The target, a putative TOPRIM-domain nuclease from Armatimonas (the sequence may be just one domain of it), posed a problem of mixed chemistry. Its helices set greasy side chains among acidic and amide ones, so a binder had to cover hydrocarbon without stranding polar groups away from water. Every structure and binding effect described here was predicted by computation, and none was measured in a laboratory.

Target sequence: MNATQTRRFQDLHLRHVQGEVLSADDFAFYQTTLAELDAQELSEVRAHQGGVELRIQELEAELSRLQERGSQLREQLSQLRQAPQVHTA

Starting binder, a 117-residue nanobody: QVQLVESGGGLVQSGDSLRLSCTASGRTLGIRIMGWYRQAPGKRRELVADIFGRRITIYADSVKGRFTISRDNTKDTVYLQMNSLKPEDTAVYYCNARFGFSPTDYWGKGTQVTVSS

The two are predicted to dock like this:
């Protein structure tokens, strides 16, 4: 969006939030520009959120691996101590 | 779902500066627009400044050149630097946050700014 379009949007936004009824042409430009700005921000949020989701998946996989190892170690300890134990919750 | 907390208001003299801050907490991912509105006694609430993302700023004519809105890198905190304050700037200043085109706005409780002559 060029400098002229940015200034027009800024003017229209101010007039709109002050309660002015915009002309059909002005309102169409205003809505189109808002949609473009929102799409740009959503793209950045999705990219950031996508990176966060990937990191969450990595950490969940690591947690699962560590939990499995801990279970294996607990079973090994139980077998080394004495006769079979009753499993407890 | 989102709470807005303003700070930085107070009593100052004409010509002084103040810096307001507003911090959003809760489910803040996706806030697109943050801004400041003010309401003086007996008047309607009016826009002071809006910021879209971190780049596009809009100011009321009465504050252009004197006030500056900015937003931090996390986009959860917005600031209003108010320079060359005048008695007509006296009002309760409210922080506003909005998710894109959502019909639901979130508002802070407001912070009083009083400018004595």
């Amino acid at each position: 969006m060029n400098a002229t379009q940015t200034r027009r949007f800024q003017d229209l936004h101010l007039r709109h939030v002050q309660g002015e009824v915009l002309s059909a042409d002005d309102f169409a430009f205003y809505q189109t520009t808002l949609a473009e700005l929102d799409a740009q921000e959503l793209s950045e949020v999705r990219a950031h959120q996508g990176g966060v989701e990937l990191r969450i998946q990595e950490l969940e996989a690591e947690l699962s691996r560590l939990q499995e190892r801990g279970s294996q170690l607990r079973e090994q300890l139980s077998q080394l101590r004495q006769a079979p134990q009753v499993h407890t919750a | 779902q989102v709470q807005l907390v303003e700070s930085g208001g107070g009593l100052v003299q004409s010509g002084d500066s103040l810096r307001l801050s507003c911090t959003a907490s809760g489910r803040t991912l996706g806030i697109r627009i943050m801004g400041w509105y003010r309401q003086a006694p007996g008047k309607r609430r009016e826009l002071v400044a809006d910021i879209f993302g971190r780049r596009i700023t809009i100011y009321a004519d009465s504050v252009k050149g004197r006030f500056t809105i900015s937003r931090d890198n996390t986009k959860d905190t917005v600031y209003l630097q108010m320079n060359s304050l005048k008695p007509e700037d006296t009002a309760v200043y409210y922080c506003n946050a909005r998710f894109g085109f959502s019909p639901t706005d979130y508002w802070g409780k407001g912070t009083q700014v009083t400018v004595s002559s």

Residues are numbered sequentially along each chain, not by an antibody scheme. The starting design could not be placed on the target with confidence. Each round altered the working design, meaning the best binder so far, and was judged against it.

The first round put serine in place of Gly53 in the binder's CDR2, and was predicted to come out level with the working design. Serine added a hydroxyl and restricted the backbone, but neither version had a dependable pose. Glycine stayed.

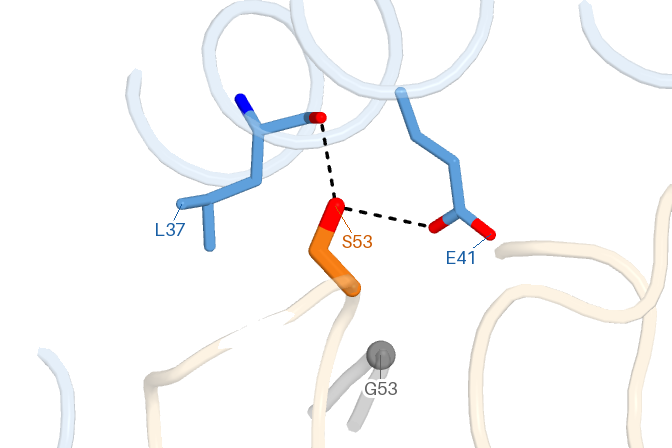
Serine in place of Gly53 near target Leu37 and Glu41, with the old residue gray, the new orange and the target's residues blue. Only one of the repeated predictions is pictured each time, with dashes for its possible hydrogen bonds; the text goes by what most predictions agree on, which may be fewer bonds.

With asparagine in place of Gly100 in CDR3, predicted affinity was maintained. The amide offered hydrogen bonds that glycine could not, yet the binder's position remained uncertain, and the substitution was not kept.

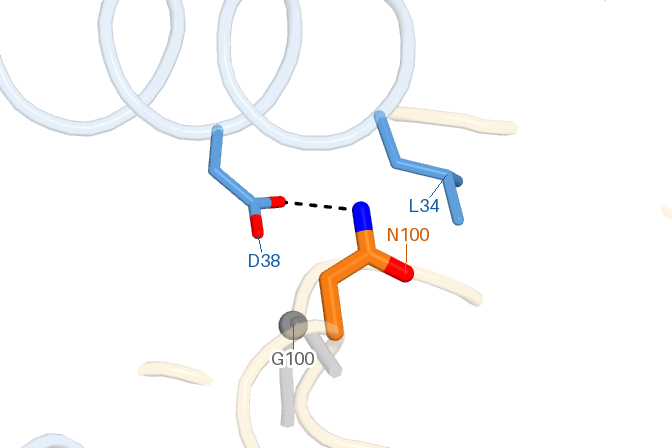
Asparagine in place of Gly100 near target Leu34 and Asp38, with the old binder laid onto the new pose.

Histidine in place of Arg32 in CDR1, together with tyrosine in place of Gly100, left modelled binding about as it was. Giving up a positive charge and adding an aromatic ring produced no reliable pose, and opposing effects could have cancelled. Both were set aside.

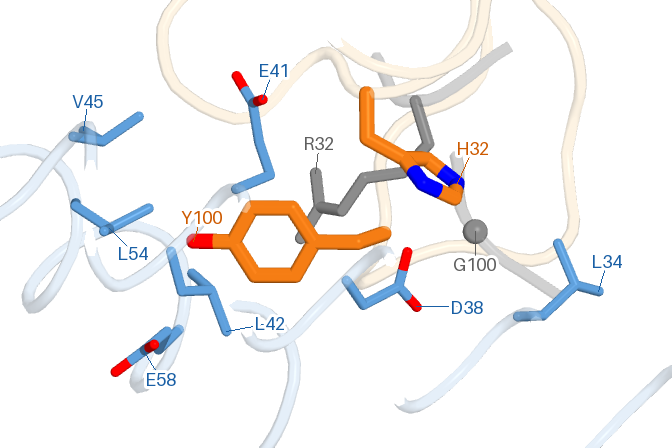
Histidine in place of Arg32 and tyrosine in place of Gly100, with target residues including Leu34, Asp38, Glu41 and Leu42.

Leucine in place of Ile56 in CDR2 was computed to be roughly equivalent to the working design. It moved a branch point while preserving size and greasiness, and the complex stayed ill-defined. Isoleucine was retained.

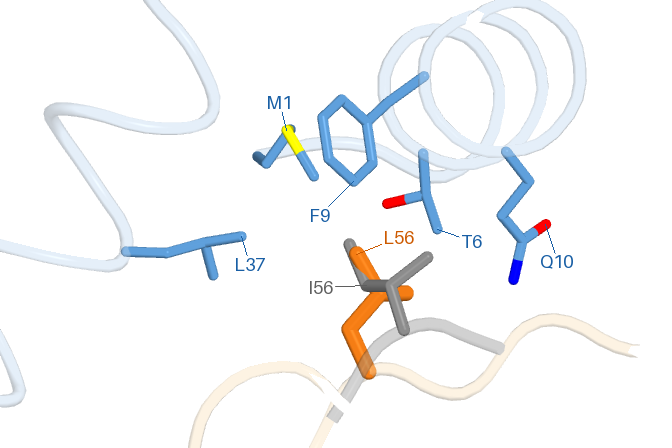
Leucine in place of Ile56, with target residues including Phe9, Gln10 and Leu37.

The binder carrying arginine in place of Ile58, also in CDR2, showed a predicted loss of affinity and was dropped. A long, charged side chain may have suited this position less than a compact hydrocarbon, though no trustworthy contacts were available to confirm it.

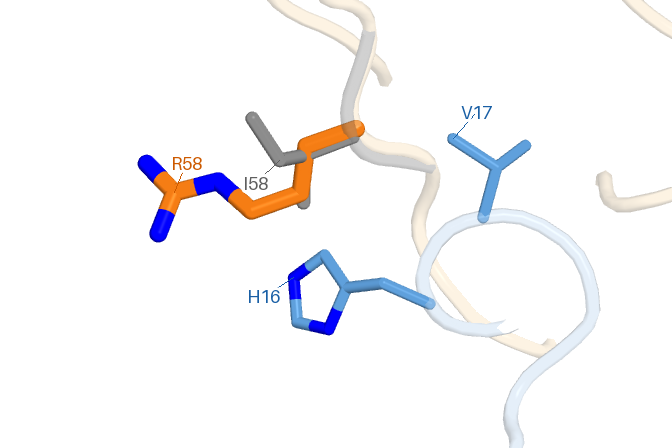
Arginine in place of Ile58 near target His16 and Val17, with the old binder laid onto the new pose.

Asparagine in place of Phe52 in CDR2 was predicted to fall behind the working design, so phenylalanine stayed. Both poses were uncertain, but exchanging a greasy ring for a small amide plausibly removed surface that was worth burying.

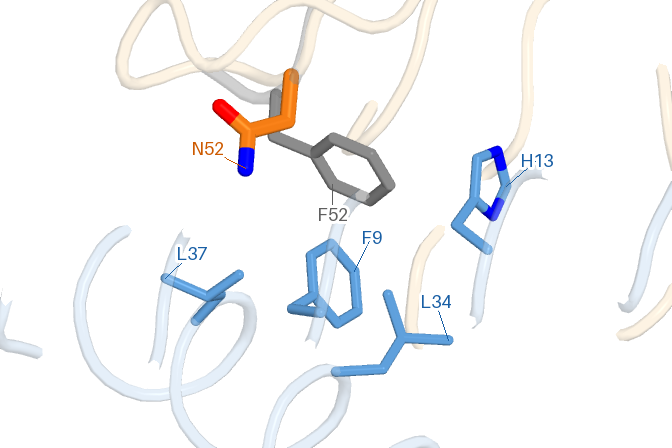
Asparagine in place of Phe52, with target Phe9, His13, Leu34 and Leu37.

For asparagine in place of Thr57 in CDR2, computed affinity held steady. One small polar side chain replaced another, the binder still found no definite placement, and the substitution was not adopted.

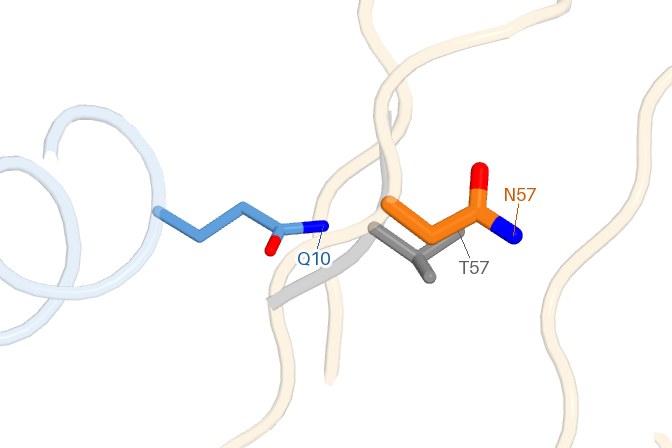
Asparagine in place of Thr57, beside target Gln10.

Leucine in place of Phe52 made little difference to predicted binding and was not carried forward. The pose remained unresolved. Taken with the asparagine result, this suggested that hydrophobic character mattered more at this position than the ring itself.

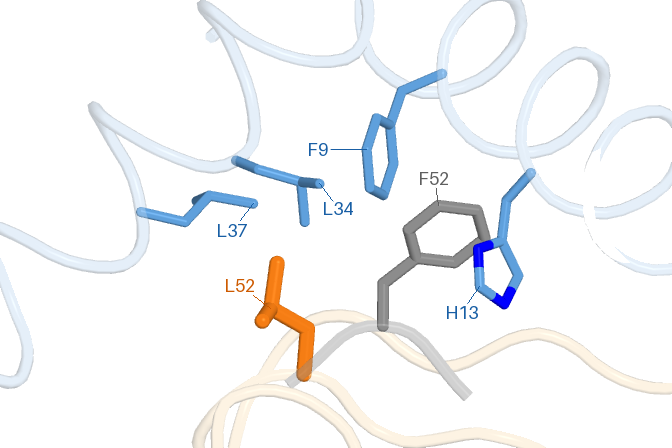
Leucine in place of Phe52, with target Phe9, His13, Leu34 and Leu37.

Set against the working design, arginine in place of Thr57 was modelled as about equal. There was again no convincing pose, and tolerance of both an amide and a long cation hinted that this side chain had little to do. Threonine remained.

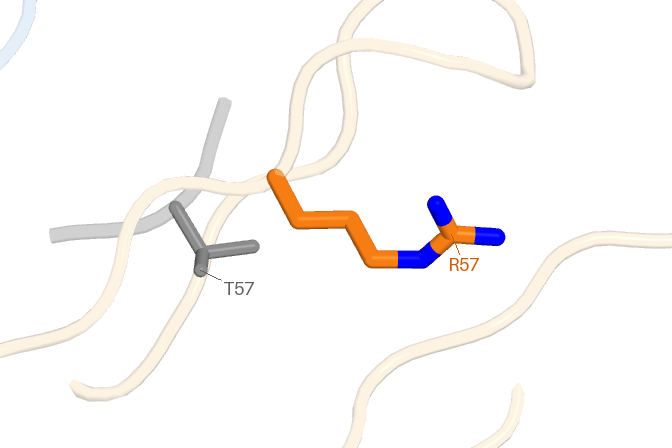
Arginine in place of Thr57, with no target residue close enough to draw.

The binder with glutamate in place of Arg32 lost predicted affinity and was discarded. Repulsion from the acid-rich target was a reasonable inference, though no secure pose supported it. It would also fit the earlier tolerance of largely neutral histidine, albeit in a paired substitution.

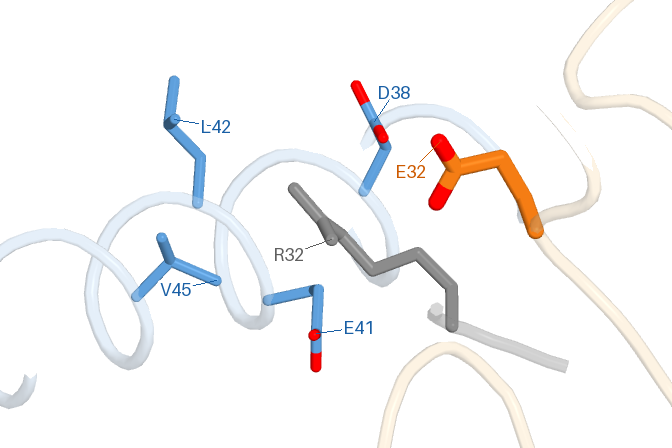
Glutamate in place of Arg32, with target Asp38, Glu41, Leu42 and Val45.

Isoleucine in place of Phe52, with leucine in place of Phe101 in CDR3, was predicted to come out ahead, and the pair became the working design. A confident pose now appeared. The binder's Ile52 lay against target Phe9, Leu34 and Leu37, while its Leu101 met target Tyr30, Gln31 and Leu34. Smaller aliphatic side chains may have fitted this mostly greasy surface more easily than two rings, but neither substitution was tried alone, so the credit could not be divided.

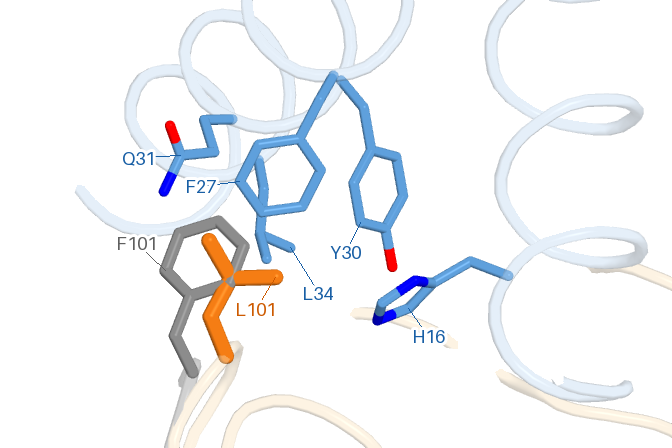
Leucine in place of Phe101 near target Tyr30, Gln31 and Leu34, with the old binder laid onto the new pose.

With tyrosine in place of Ile52 and phenylalanine in place of Ile58, predicted affinity decreased. Ile52 had occupied the target's greasy patch, and Ile58 had rested against target Gln10, His13 and Leu14. With the two rings installed, the pose became uncertain again. Crowding was a plausible cause, although either substitution could have been responsible, and both isoleucines stayed.

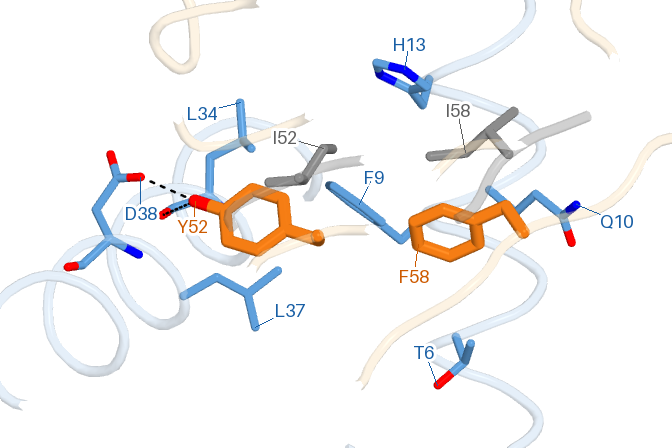
Tyrosine in place of Ile52 and phenylalanine in place of Ile58, with target residues including Phe9, Gln10, His13 and Leu34.

Valine in place of Ile58 strengthened modelled binding and entered the working design. One carbon shorter, it touched the same target residues, Gln10, His13 and Leu14. Elsewhere, packing was lost between binder Asp50 and target His13, and between binder Ile52 and target Leu34, so the contacts did not explain the gain. A preference for a small side chain against this helix would, however, fit the arginine and phenylalanine results too.

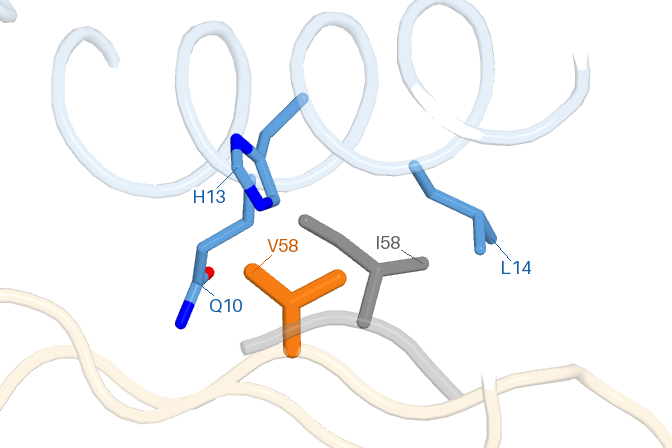
Valine in place of Ile58, with target Gln10, His13 and Leu14.

Serine in place of Leu101 was computed to be on a par with the working design and was not kept. Leucine had leaned on target Leu34, whereas serine found no lasting partner. The binder's Arg54 gained a salt bridge to target Glu41, and its Arg32 lost contact with target Leu42. Either these changes offset one another or the leucine had contributed little.

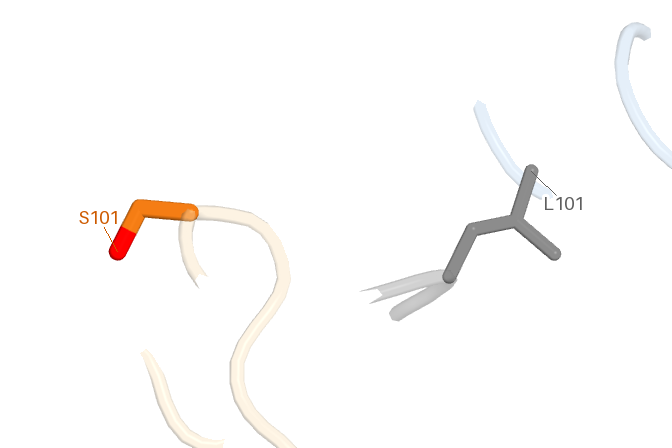
Serine in place of Leu101, with the old binder laid onto the new pose and no target residue close enough to draw.

The binder carrying valine in place of Ile52 and serine in place of Gly100 showed essentially no change in predicted affinity. Valine kept isoleucine's contacts with target Phe9 and His13. Glycine had only grazed target Leu34 and Asp38, while serine hydrogen-bonded to Asp38. The pose shifted, however, and binder Leu101 left target Leu34. The new hydrogen bond came with no net benefit, and neither substitution was retained.

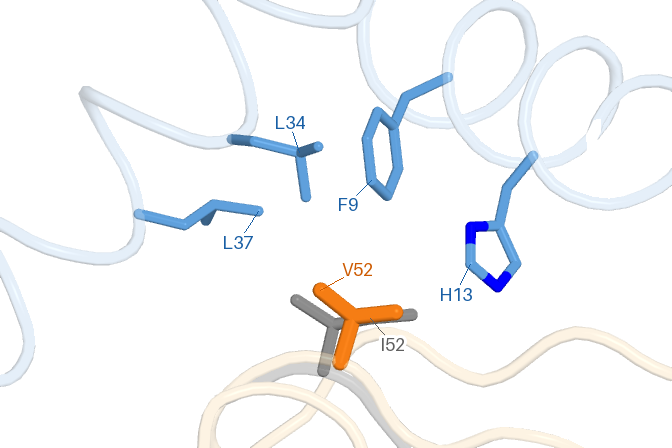
Valine in place of Ile52, with target Phe9, His13, Leu34 and Leu37.

Valine in place of Gly100 was predicted to come out far ahead, and it joined the working design. Where glycine had scarcely reached the target, valine settled against its Asp38 and Leu42. The backbone of binder Ile31 gained a hydrogen bond to target Glu41, and binder Arg54 formed a salt bridge to Glu41 while lying along target Glu44. Contacts from binder Arg32 to target Leu42 and from binder Leu101 to target Leu34 were lost.

The Arg54 bridge had appeared before without a net gain, so it was probably not the whole explanation. More likely, valine filled a gap and steadied the loop. Asparagine, tyrosine and serine had brought no such benefit here, consistent with a preference for compact hydrocarbon, although the first two were tried on the starting design and the last two alongside other substitutions.

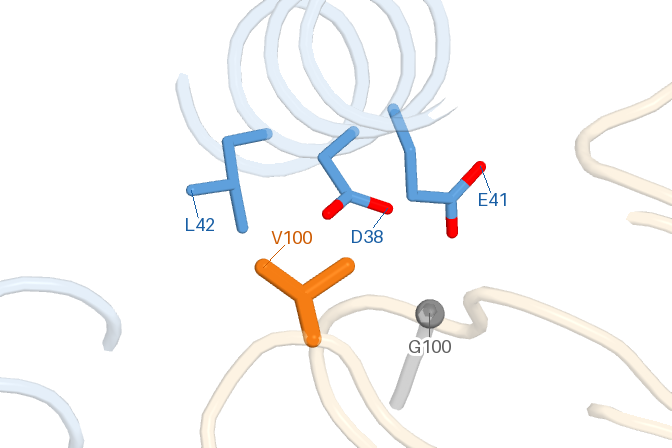
Valine in place of Gly100 near target Asp38, Glu41 and Leu42, with the old binder laid onto the new pose.

With arginine in place of Gly53 and glutamate in place of CDR3's Pro103, computed affinity decreased, and both were rejected. Neither original residue had held a steady contact, nor did Glu103. Arg53 lay against target Leu37 and formed salt bridges to target Asp38 and Glu41, while binder Arg55 gained contacts with target Leu37, Gln40 and Glu44. Meanwhile CDR1 suffered: its Arg27 left target Glu60, Ile31 lost its hydrogen bond to Glu41, and Arg32 lost its packing against Asp38. The new arginine may have competed with CDR1 for the same acids, but removing proline or adding negative charge could equally have been the cost.

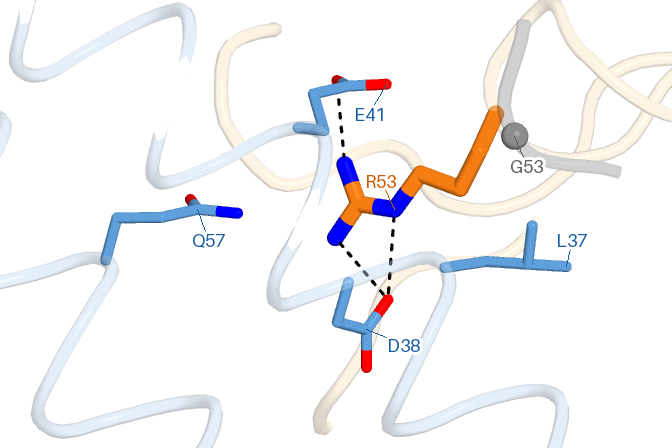
Arginine in place of Gly53, with target Leu37, Asp38, Glu41 and Gln57.

Alanine in place of Thr57 left predicted binding much as it was. Both residues hydrogen-bonded to target Gln10 through the backbone, which probably explained why this position had accepted such different side chains. Binder Val100 picked up a contact with target Glu41 to no clear effect, and threonine stayed.

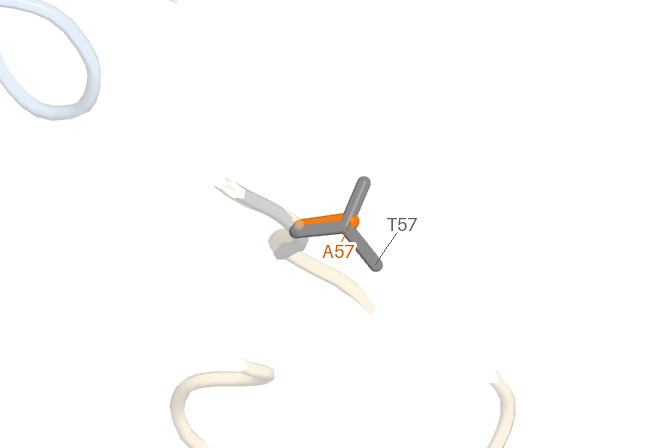
Alanine in place of Thr57, with no target residue close enough to draw.

Aspartate in place of Phe99 in CDR3 was computed to be far worse than the working design and was discarded. Neither side chain touched the target consistently, so the effect appeared indirect. Binder Val100 gained contact with target Leu34, but CDR1 loosened, with Arg27 leaving target Glu60 and Leu29 leaving target Val45 and Glu53. Phenylalanine may have supported the binder's own loops, and another negative charge may have been unwelcome near this acidic surface.

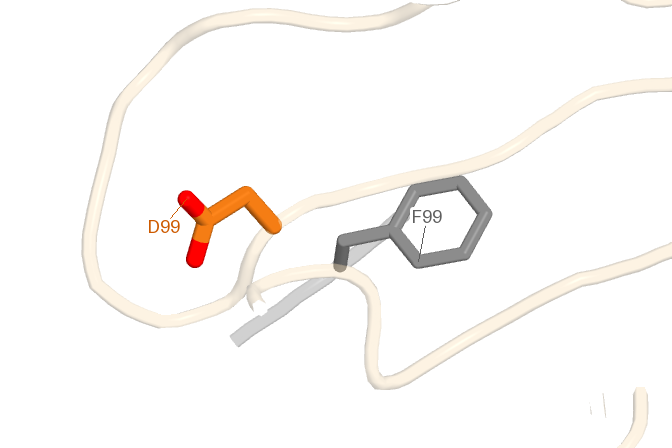
Aspartate in place of Phe99, with no target residue close enough to draw.

The best design overall carried Ile52, Val58, Val100 and Leu101. It was predicted to bind far better than the start, with a confidently modelled interface.

Final binder: QVQLVESGGGLVQSGDSLRLSCTASGRTLGIRIMGWYRQAPGKRRELVADIIGRRITVYADSVKGRFTISRDNTKDTVYLQMNSLKPEDTAVYYCNARFVLSPTDYWGKGTQVTVSS

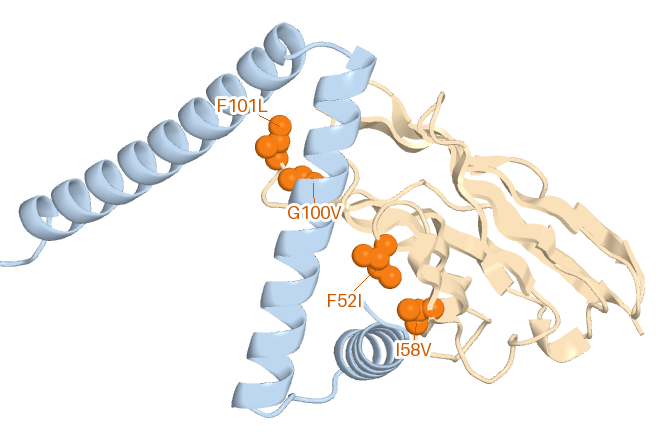
The whole final complex, with the target pale blue, the binder pale orange and the side chains that differ from the start as orange spheres.

The predictions favored compact hydrophobic side chains at the heart of the interface: isoleucine at binder position 52 against target Phe9 and His13, valine at 58 against Gln10, His13 and Leu14, and especially valine at 100 against Asp38 and Leu42. Further packing, not shown to be essential, came from binder Ile56 on target Phe9 and Leu37, framework Leu47 on target Val17, and binder Leu29 along target Val45, Gln49, Glu53 and Gln57. Binder Leu101 ended beside target Gln57 and Glu58, but its changing partners and tolerance of serine made it a doubtful anchor.

Around this packing, the modelled complex matched the target's acids with arginines. Binder Arg32 paired with target Asp38, binder Arg54 and framework Arg71 paired with target Glu41, and binder Arg27 rested on target Glu60. Hydrogen bonds ran from binder Asp50 to target His13, and from the backbones of binder Ile31 and Thr57 to target Glu41 and Gln10 respectively, leaving the side chain at 57 free to vary.

The predictions argued against acids at binder positions 32 and 99, asparagine at 52, arginine at 58, rings at 52 and 58 together, and Arg53 combined with Glu103. They favored keeping Phe99 despite its lack of direct contact, and preserving CDR1's hold on the target over adding salt bridges elsewhere.